# Side-chain changes in a minibinder against an Actinomycetota reductase

The target is a reductase from Actinomycetota.

Target sequence: MSTSGSLPLQPYEFVDAMAQLPAAISLVTLRDELDDVVTTASSLVSVSLQPALISICTDQASYFNEALAQSPEWAVTVLSATQRHLAGRCSAPGRPSARLLLAEEPHHRGAHSAALIVEQGVVALECRTIQRIQAGDHYVVIAEVITVDYINPAQEPLIRLRRTYRGAIKA

Starting binder sequence: MRLRLEEAYISAYDDDDGNRYYVIYIKLDDGTIYVIYIIEKDGKVYLARIRDDNDDDDFEVLAVLN

The two are predicted to dock like this:
Amino acid sequence: MSTSGSLPLQPYEFVDAMAQLPAAISLVTLRDELDDVVTTASSLVSVSLQPALISICTDQASYFNEALAQSPEWAVTVLSATQRHLAGRCSAPGRPSARLLLAEEPHHRGAHSAALIVEQGVVALECRTIQRIQAGDHYVVIAEVITVDYINPAQEPLIRLRRTYRGAIKA
Amino acid sequence: MRLRLEEAYISAYDDDDGNRYYVIYIKLDDGTIYVIYIIEKDGKVYLARIRDDNDDDDFEVLAVLN
Repeated sequence: MSTSGSLPLQPYEFVDAMAQLPAAISLVTLRDELDDVVTTASSLVSVSLQPALISICTDQASYFNEALAQSPEWAVTVLSATQRHLAGRCSAPGRPSARLLLAEEPHHRGAHSAALIVEQGVVALECRTIQRIQAGDHYVVIAEVITVDYINPAQEPLIRLRRTYRGAIKA
Repeated sequence: MRLRLEEAYISAYDDDDGNRYYVIYIKLDDGTIYVIYIIEKDGKVYLARIRDDNDDDDFEVLAVLN
């Protein structure tokens, strides 16, 4: 059944391996004309310091990816450990607009992107897409950071590790 | 005088312990929005609220439906 070099990689093997990598959990939000769109992301990575660039990955088939292609400015908010259920709601298939998803979450609009930024998060970045690179069934989206909002920087960030949400543990 | 329902939505997600969370979003015609959970856990079905700072086991039960 399992082999090295003689059978193709099974999808569960890759997913199981990646579950061992702890990931900070963020919400990515954008305003698409008259609607607000949100998704939970575990792929936020720092790319460059000068210019300040980050990346996120989007499923090419997702509504969020389609909206992102037409809305070049958006926000990403690193979630706090208190927000695991918000992360769950914003990852659910068939979820309603961000206005309903965030109805009980204090939030405001970013001054540049008009994207919804949750006020119980740790830090928020407003971003402008500079490049979208198709990579398999996803896009790698590279964006310039326009603003930084230090919301609650002392808050424990939300982490996903081994398929569970948790706070960070000091080493 | 009663407010009228304007919109309602339901979506769902699972946690890693096999619990399933149905989230019901209710919008009334005055703009009020309620977010209510139906949670399947350990063979029971709860109508519940979830607070931001709780553990997954620390939801507020409003009713047991079964």

All structures and changes in binding described here come from computation, not from experiment.

## The binder's sheet and the target surface from His85 to Glu104

The first step swaps Tyr13→Thr and Asp53→Ser in the binder, and the variant is predicted to bind far more weakly than the starting design. That design remains the reference, meaning the best so far, on which each step builds. Its Tyr13, on the first strand, hydrogen-bonds to the target's His85 and rests against Gly88 and Arg89, whereas its loop residue Asp53 only grazes the target's Thr82. The variant cannot be placed reliably, but threonine is probably too short to cover the helical surface that the ring spans.

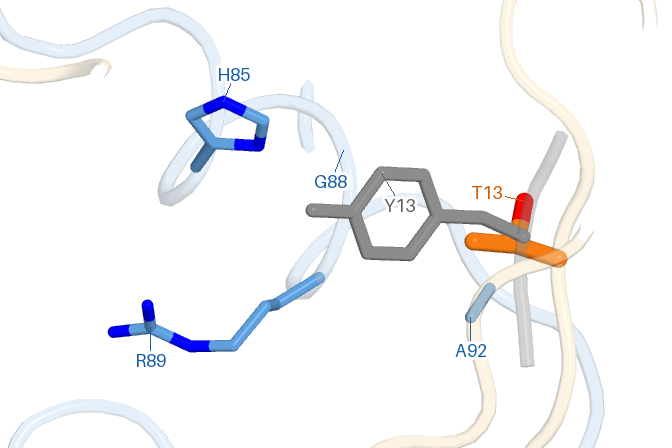
Tyr13→Thr overlaid on the reference pose near His85, Gly88 and Arg89, with the old side chain gray, the new one orange and target residues blue. Dashes in these pictures mark polar contacts in a single prediction; only those that persist from model to model count as bonds in the text.

Pairing Ser11→Asp with Asp53→Ser is expected to reduce affinity sharply. The binder's Ser11 lies lightly against the target loop from Ala92 to Pro96, and a carboxylate there may be hard to keep hydrated, even with Arg95 nearby. No dependable pose emerges to test this idea, and the two swaps cannot be separated.

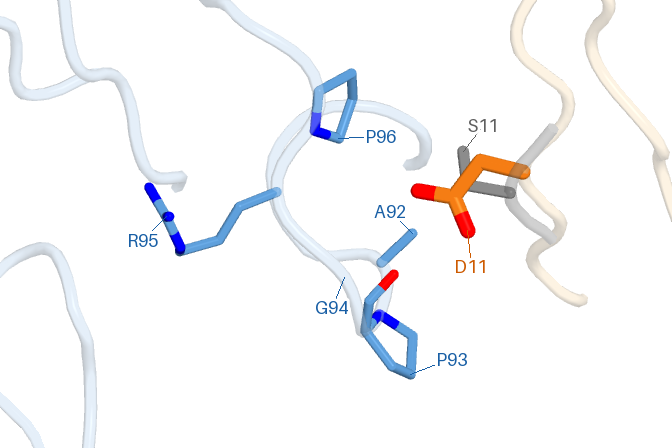
Ser11→Asp beside the target loop from Ala92 to Pro96.

With Glu7→Asp, Ser11→Thr and Tyr25→Arg, the design underperforms badly in silico. The binder's Glu7 and Ser11 are marginal contacts, but its Tyr25, on the second strand, lies against the target's Arg89, Pro96, Leu100 and Leu101. Arginine would put a positive charge on a largely nonpolar patch beside another arginine. That is a plausible cause, although the variant's position on the target is uncertain.

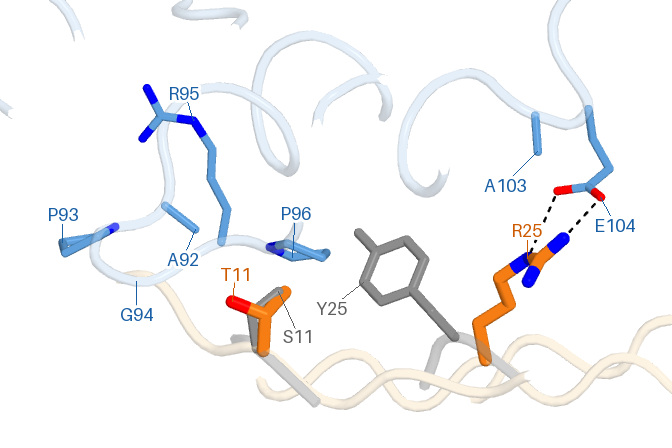
Tyr25→Arg and Ser11→Thr with target residues Ala92 to Pro96, Ala103 and Glu104.

The next step, Tyr9→Phe with Tyr37→Met, yields a design predicted to bind more weakly, with no trustworthy pose. In the reference, Tyr9 covers the target's Pro96 and Leu100, as phenylalanine should also be able to do. Tyr37, on the third strand, hydrogen-bonds to the target's Arg89. Methionine offers neither its hydroxyl nor its ring, making this the likelier source of the loss.

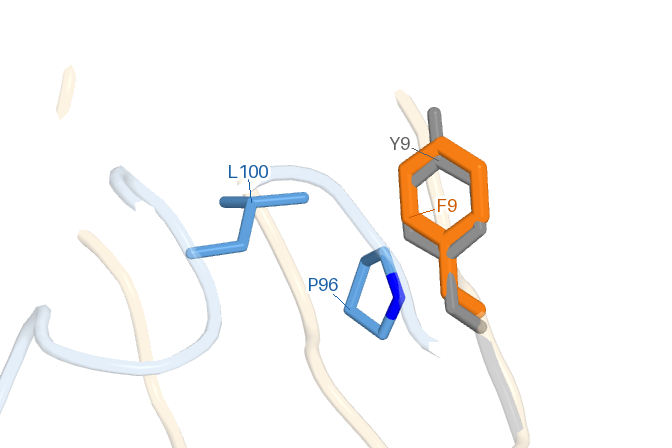
Tyr9→Phe next to the target's Pro96 and Leu100.

A large drop in affinity is expected from Tyr13→His together with Asp56→Gly. Histidine is aromatic and can form hydrogen bonds, but it may not reach the target's His85 while also covering Gly88 and Arg89. Glycine removes a faint contact with the target's Arg84 and could loosen the binder's loop. The modelled placement is too uncertain to distinguish these effects.

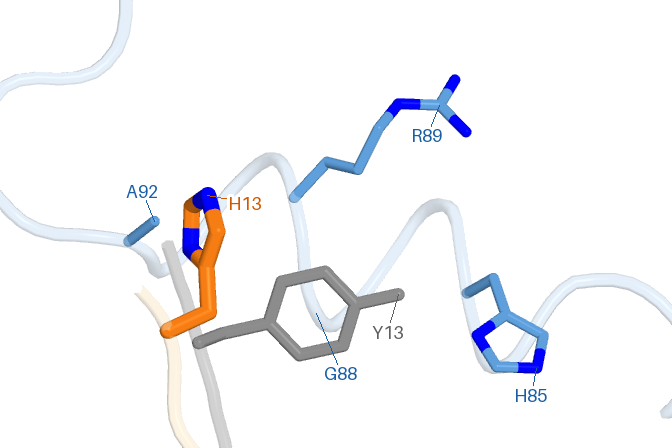
Tyr13→His superimposed on the reference pose beside the target's His85, Gly88 and Arg89.

Tyr13→Gln, Tyr21→Thr and Asp56→Gln together are predicted to make binding much weaker. Both tyrosines meet the target's His85 in the reference, while Asp56 contributes little contact. Glutamine at position 13 keeps a polar tip but lacks a flat aromatic face, which may be what this helix needs. The variant has no convincing pose.

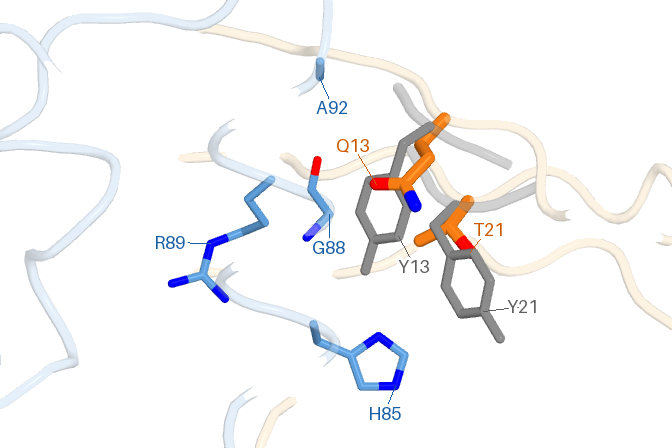
Tyr13→Gln and Tyr21→Thr laid over the reference pose, with the target's His85, Gly88 and Arg89.

The combination of Ser11→Gln, Ile50→Ser and Asp52→Tyr performs about as well as the reference in silico and is not carried forward. The binder's Gln11 reaches the target's Arg89 and Arg95 and hydrogen-bonds to the Arg89 backbone. Tyr52 replaces a charge close to the target's Glu105 with packing against Pro106 and Gln120. Ser50, however, gives up the isoleucine's contact with His85. Elsewhere in the binder, Phe59 meets His85 and Tyr25 bonds to Arg89, while Tyr13 leaves Gly88. These gains and losses may cancel.

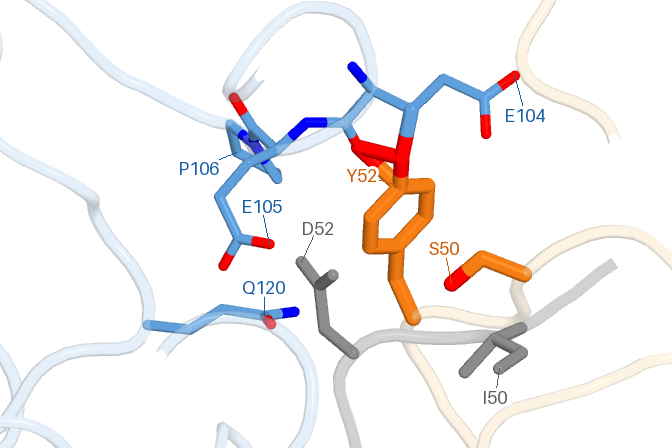
Asp52→Tyr and Ile50→Ser near the target's Glu104, Glu105, Pro106 and Gln120, with the old binder overlaid on the new pose.

Affinity is expected to stay much the same after Tyr9→Phe, Tyr21→Phe and Tyr25→Phe, so the reference stands. Phe9 still covers the target's Pro96 and Leu100, and Phe21 still meets His85. Phe25 keeps Pro96, Leu100 and Leu101, losing only Arg89. These hydroxyls appear dispensable, which strengthens the suspicion that Tyr37→Met caused the earlier loss when paired with Tyr9→Phe.

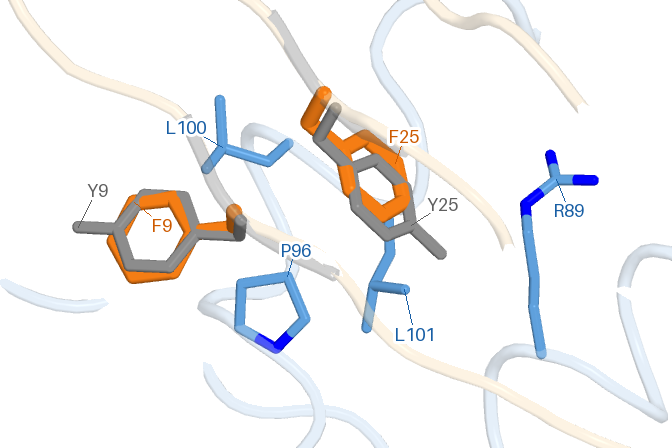
Tyr25→Phe and Tyr9→Phe against the target's Arg89, Pro96, Leu100 and Leu101.

## The sheet around target residues Leu100 and Gly88

A variant carrying Glu7→Leu, Ala12→Val and Ile33→Asp is predicted to bind far more weakly, and its pose is unresolved. The binder's Glu7 and Ala12 hardly engage the target, but Ile33, on the third strand, sits against the target's Leu100 and Ala103. Aspartate would exchange that hydrophobic contact for a charge that is costly to bury, and it also suits a β-strand poorly.

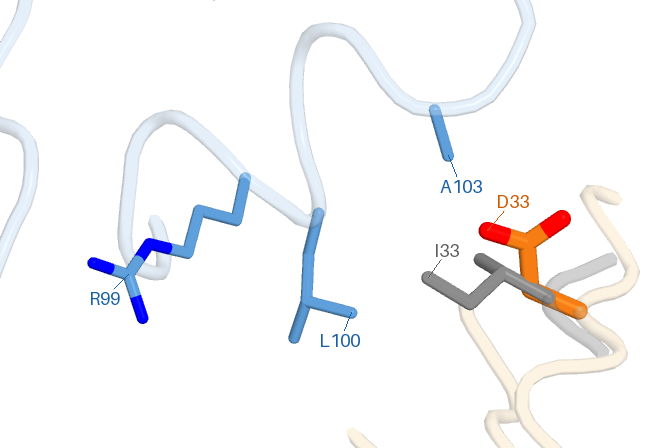
Ile33→Asp placed on the reference pose near the target's Arg99, Leu100 and Ala103.

Val23→Leu, Ile33→Lys and Asp55→Ala likewise give a design that underperforms by a wide margin in silico. The binder's Val23 rests on the target's Arg89, where leucine might crowd it, and Asp55 has no lasting contact. Lys33 would bring a positive charge to the target's Leu100, near Arg99. Both charges at position 33 accompany large losses, suggesting a need for a nonpolar residue, although neither variant isolates the swap or has a reliable pose.

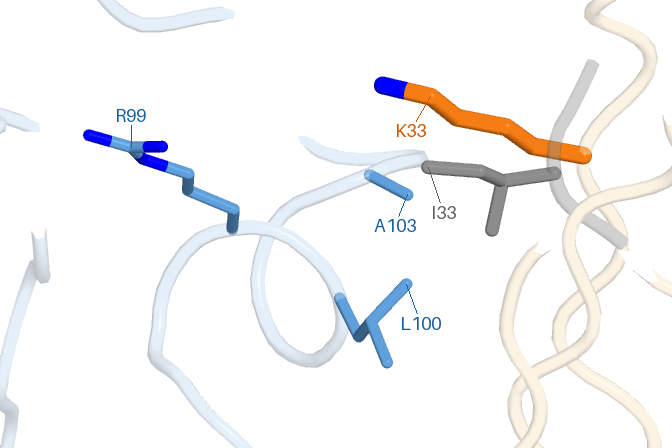
Ile33→Lys overlaid on the reference pose beside the target's Arg99, Leu100 and Ala103.

Val35→Tyr with Leu47→Val is expected to reduce affinity. The binder's Val35 fits against the target's Glu104, and a tyrosine may be too bulky there. Leu47, on the fourth strand, makes no regular target contact, so any effect from it would presumably act through the binder's fold. With no firm placement, both explanations remain open.

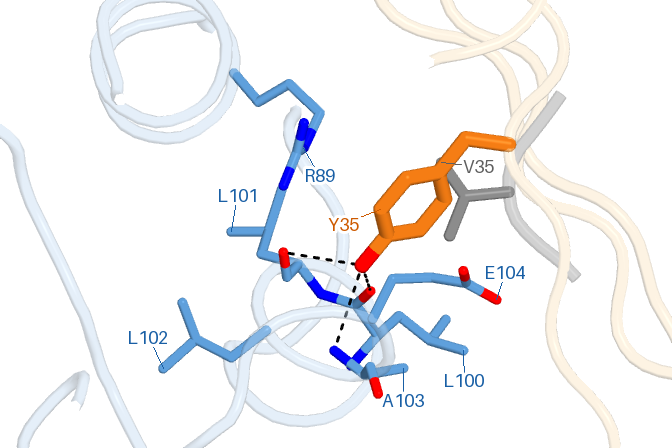
Val35→Tyr with the target's Arg89 and Leu100 to Glu104.

Tyr13→Thr returns, now with Asp56→Glu, and the design is again predicted to bind far more weakly, without a credible pose. The loop swap preserves the charge at a position that only brushes the target's Arg84. Two similar results with different partner swaps point toward the loss of Tyr13's contacts with the target's His85, Gly88 and Arg89.

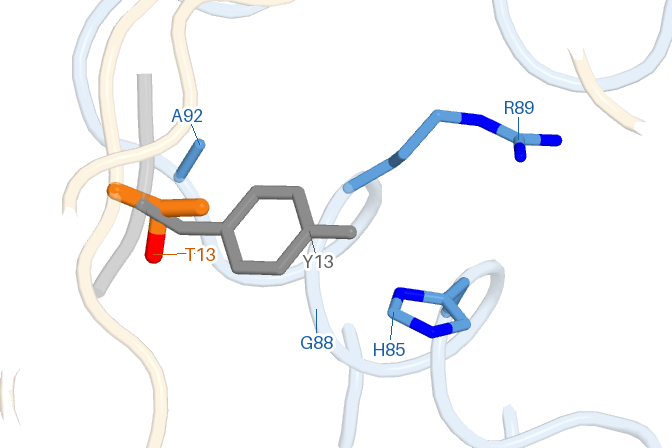
Tyr13→Thr superimposed on the reference pose, with the target's His85, Gly88, Arg89 and Ala92.

The step combining Tyr13→Asn, Tyr25→Val and Val35→Gln underperforms severely in silico. It removes the rings that cover the target's Gly88 and its Pro96–Leu100 patch, and puts a polar side chain against Glu104. Valine at position 25 is hydrophobic but probably too small to replace a ring. The pose is uncertain, and no single swap can be blamed.

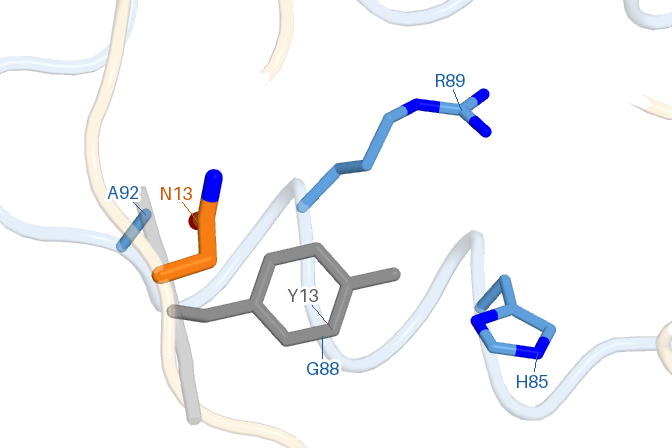
Tyr13→Asn laid onto the reference pose near the target's His85, Gly88 and Arg89.

Tyr9→Trp, Ala12→Met and Tyr25→Phe leave predicted affinity essentially unchanged and are not retained. Trp9 keeps the target's Pro96, exchanges Leu100 for Arg95, and hydrogen-bonds to the backbone of Gly94. Met12, like alanine, only skims the target's Ala92 and Pro93, while Phe25 again holds the nonpolar patch. The binder's Tyr13 loses its hydrogen bond to His85 without an overall penalty, hinting that its ring matters more than that bond.

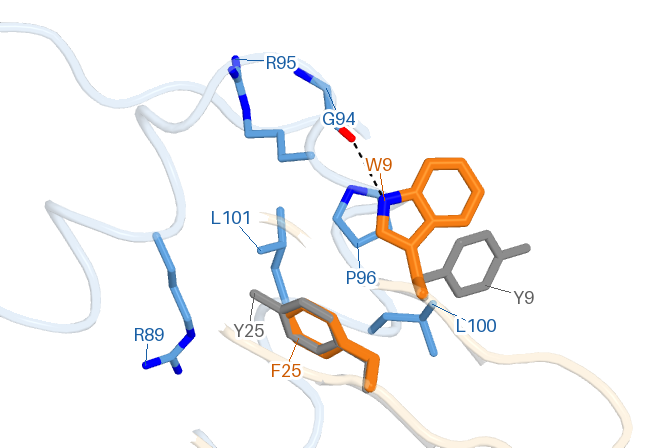
Tyr25→Phe and Tyr9→Trp with the target's Arg89, Gly94 to Pro96, Leu100 and Leu101.

## The binder's acidic loop and the edges of the interface

Asp52→Ser with Asp56→Pro is predicted to bind more tightly, and this design becomes the reference. The binder's Asp52 sat near the like charge of the target's Glu105, whereas neutral Ser52 hydrogen-bonds to the backbone of Glu104. Pro56 turns a glancing contact into packing against the target's Thr82 and Arg84, with a backbone hydrogen bond to His85. Relief of repulsion and a stiffer loop may both contribute. Relief alone may not suffice, since the variant containing Tyr52 showed no net gain.

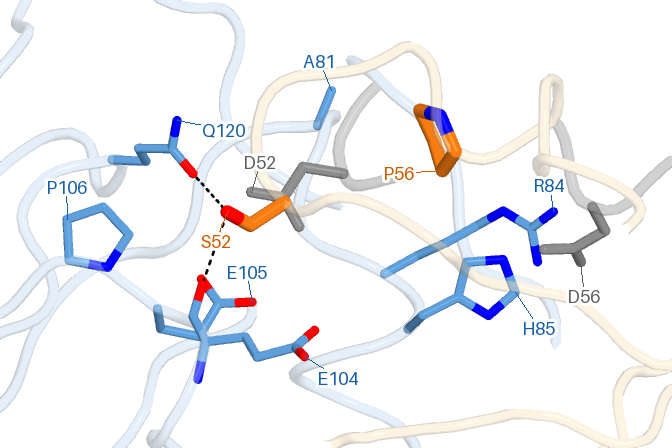
Asp52→Ser and Asp56→Pro among the target's Arg84, His85, Glu104 and Glu105.

Adding Lys27→Glu and Asp53→Leu is expected to enhance affinity further, and both swaps enter the reference. On the second strand, Lys27 lay against the target's Leu100, while Glu27 forms a salt bridge with neighbouring Arg99. Leu53 rests on the target's Pro106, where aspartate only grazed Gln120. The binder's Asn54 also bonds to Gln120, and its Phe59 replaces Ile50 against His85. The gain, perhaps helped by the better charge match, comes despite Arg49 and Ser52 losing their bonds to the target's Glu104.

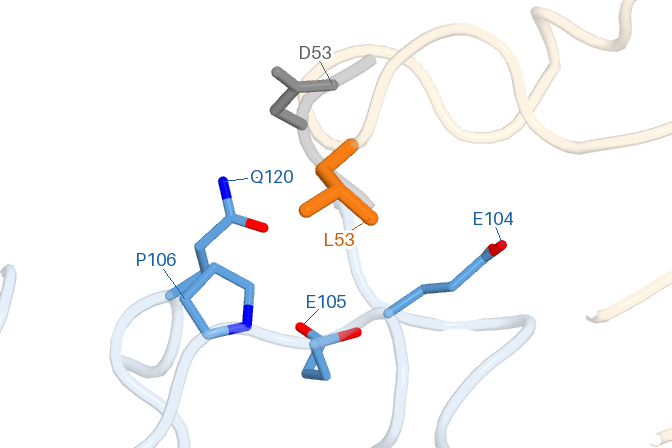
Asp53→Leu near the target's Glu104, Glu105, Pro106 and Gln120.

With Leu53→Phe and Pro56→Leu, the design underperforms the reference in silico and is set aside. Phe53 leaves the target's Pro106 and only brushes Thr82 and Gln120. Leu56 keeps none of the proline's contacts. The binder's Asn54 loses its bond to Gln120, Asp58 takes over the Arg84 salt bridge from Asp57, and Ile50 and Asp58 settle against His85. This rearrangement suggests that loop shape matters more here than hydrophobic bulk.

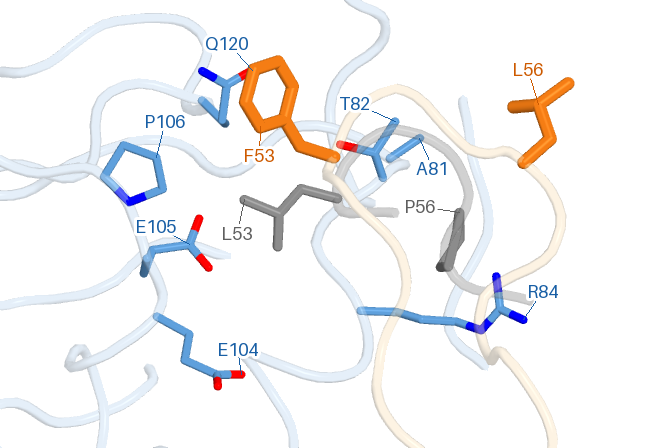
Leu53→Phe and Pro56→Leu with the target's Thr82, Arg84, Pro106 and Gln120.

Glu7→Lys, Tyr21→Asn and Leu53→Gly produce a design predicted to bind far more tightly, which becomes the reference. Gly53 trades packing on the target's Pro106 for a backbone hydrogen bond to Thr82, perhaps because glycine lets the loop bend closer. The binder's Asp15 gains a salt bridge to Arg84, Asp17 a backbone-to-backbone bond with Arg163, and Tyr25 a hydrogen bond to Arg89. Its Asp16 loses the Arg160 salt bridge, the packing on Arg163 and a bond to the Thr164 backbone.

The other two swaps look unfavorable locally. Lys7 brings a like charge near the target's Arg99, where Glu7 had no steady contact, and Asn21 scarcely reaches His85, on which the tyrosine rested. The contacts therefore do not fully explain so large a gain, and no one swap can be credited.

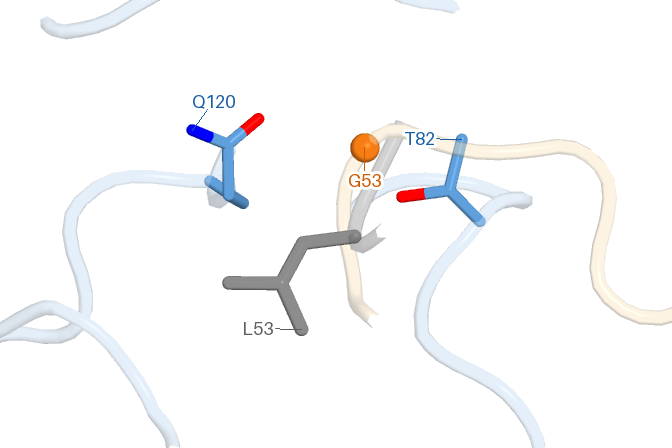
Leu53→Gly beside the target's Thr82 and Gln120, with the old binder overlaid on the new pose.

## The interface as a whole

The best design overall carries Glu7→Lys, Tyr21→Asn, Lys27→Glu, Asp52→Ser, Asp53→Gly and Asp56→Pro. It is predicted to bind far more tightly than the starting design, and its interface is modelled with confidence.

Final binder sequence: MRLRLEKAYISAYDDDDGNRNYVIYIELDDGTIYVIYIIEKDGKVYLARIRSGNDPDDFEVLAVLN

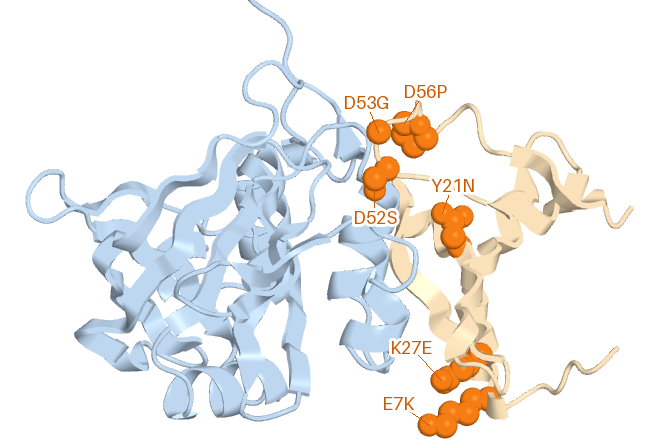
The final complex, with the target pale blue, the binder pale orange and the side chains that differ from the start shown as orange spheres.

The predictions favor an aromatic and nonpolar center on the binder's sheet. Tyr13 covers the target's His85, Gly88 and Arg89, and every variant replacing it is predicted to bind far more weakly. Binder position 25 appears to need a ring, tyrosine or phenylalanine, over the target's Pro96, Leu100 and Leu101. Tyr37 and Val23 meet Arg89, Ile33 covers Leu100 and Ala103, and compact Val35 fits against Glu104. Position 9 accepts each aromatic residue tried, and position 21 need not be aromatic.

Around this center, the favored design places the binder's Glu27 opposite the target's Arg99, Asp15 and Asp57 opposite Arg84, and Arg49 opposite Glu104. Its loop has neutral Ser52 beside the target's Glu105, Gly53 near Thr82, and Pro56 against Thr82 and Arg84. Although the evidence comes from combined swaps, the predictions argue against losing the rings at binder positions 13, 25 and 37, placing a charge at 25 or 33, putting aspartate at 11 or 52, enlarging 35, or giving up the proline at 56.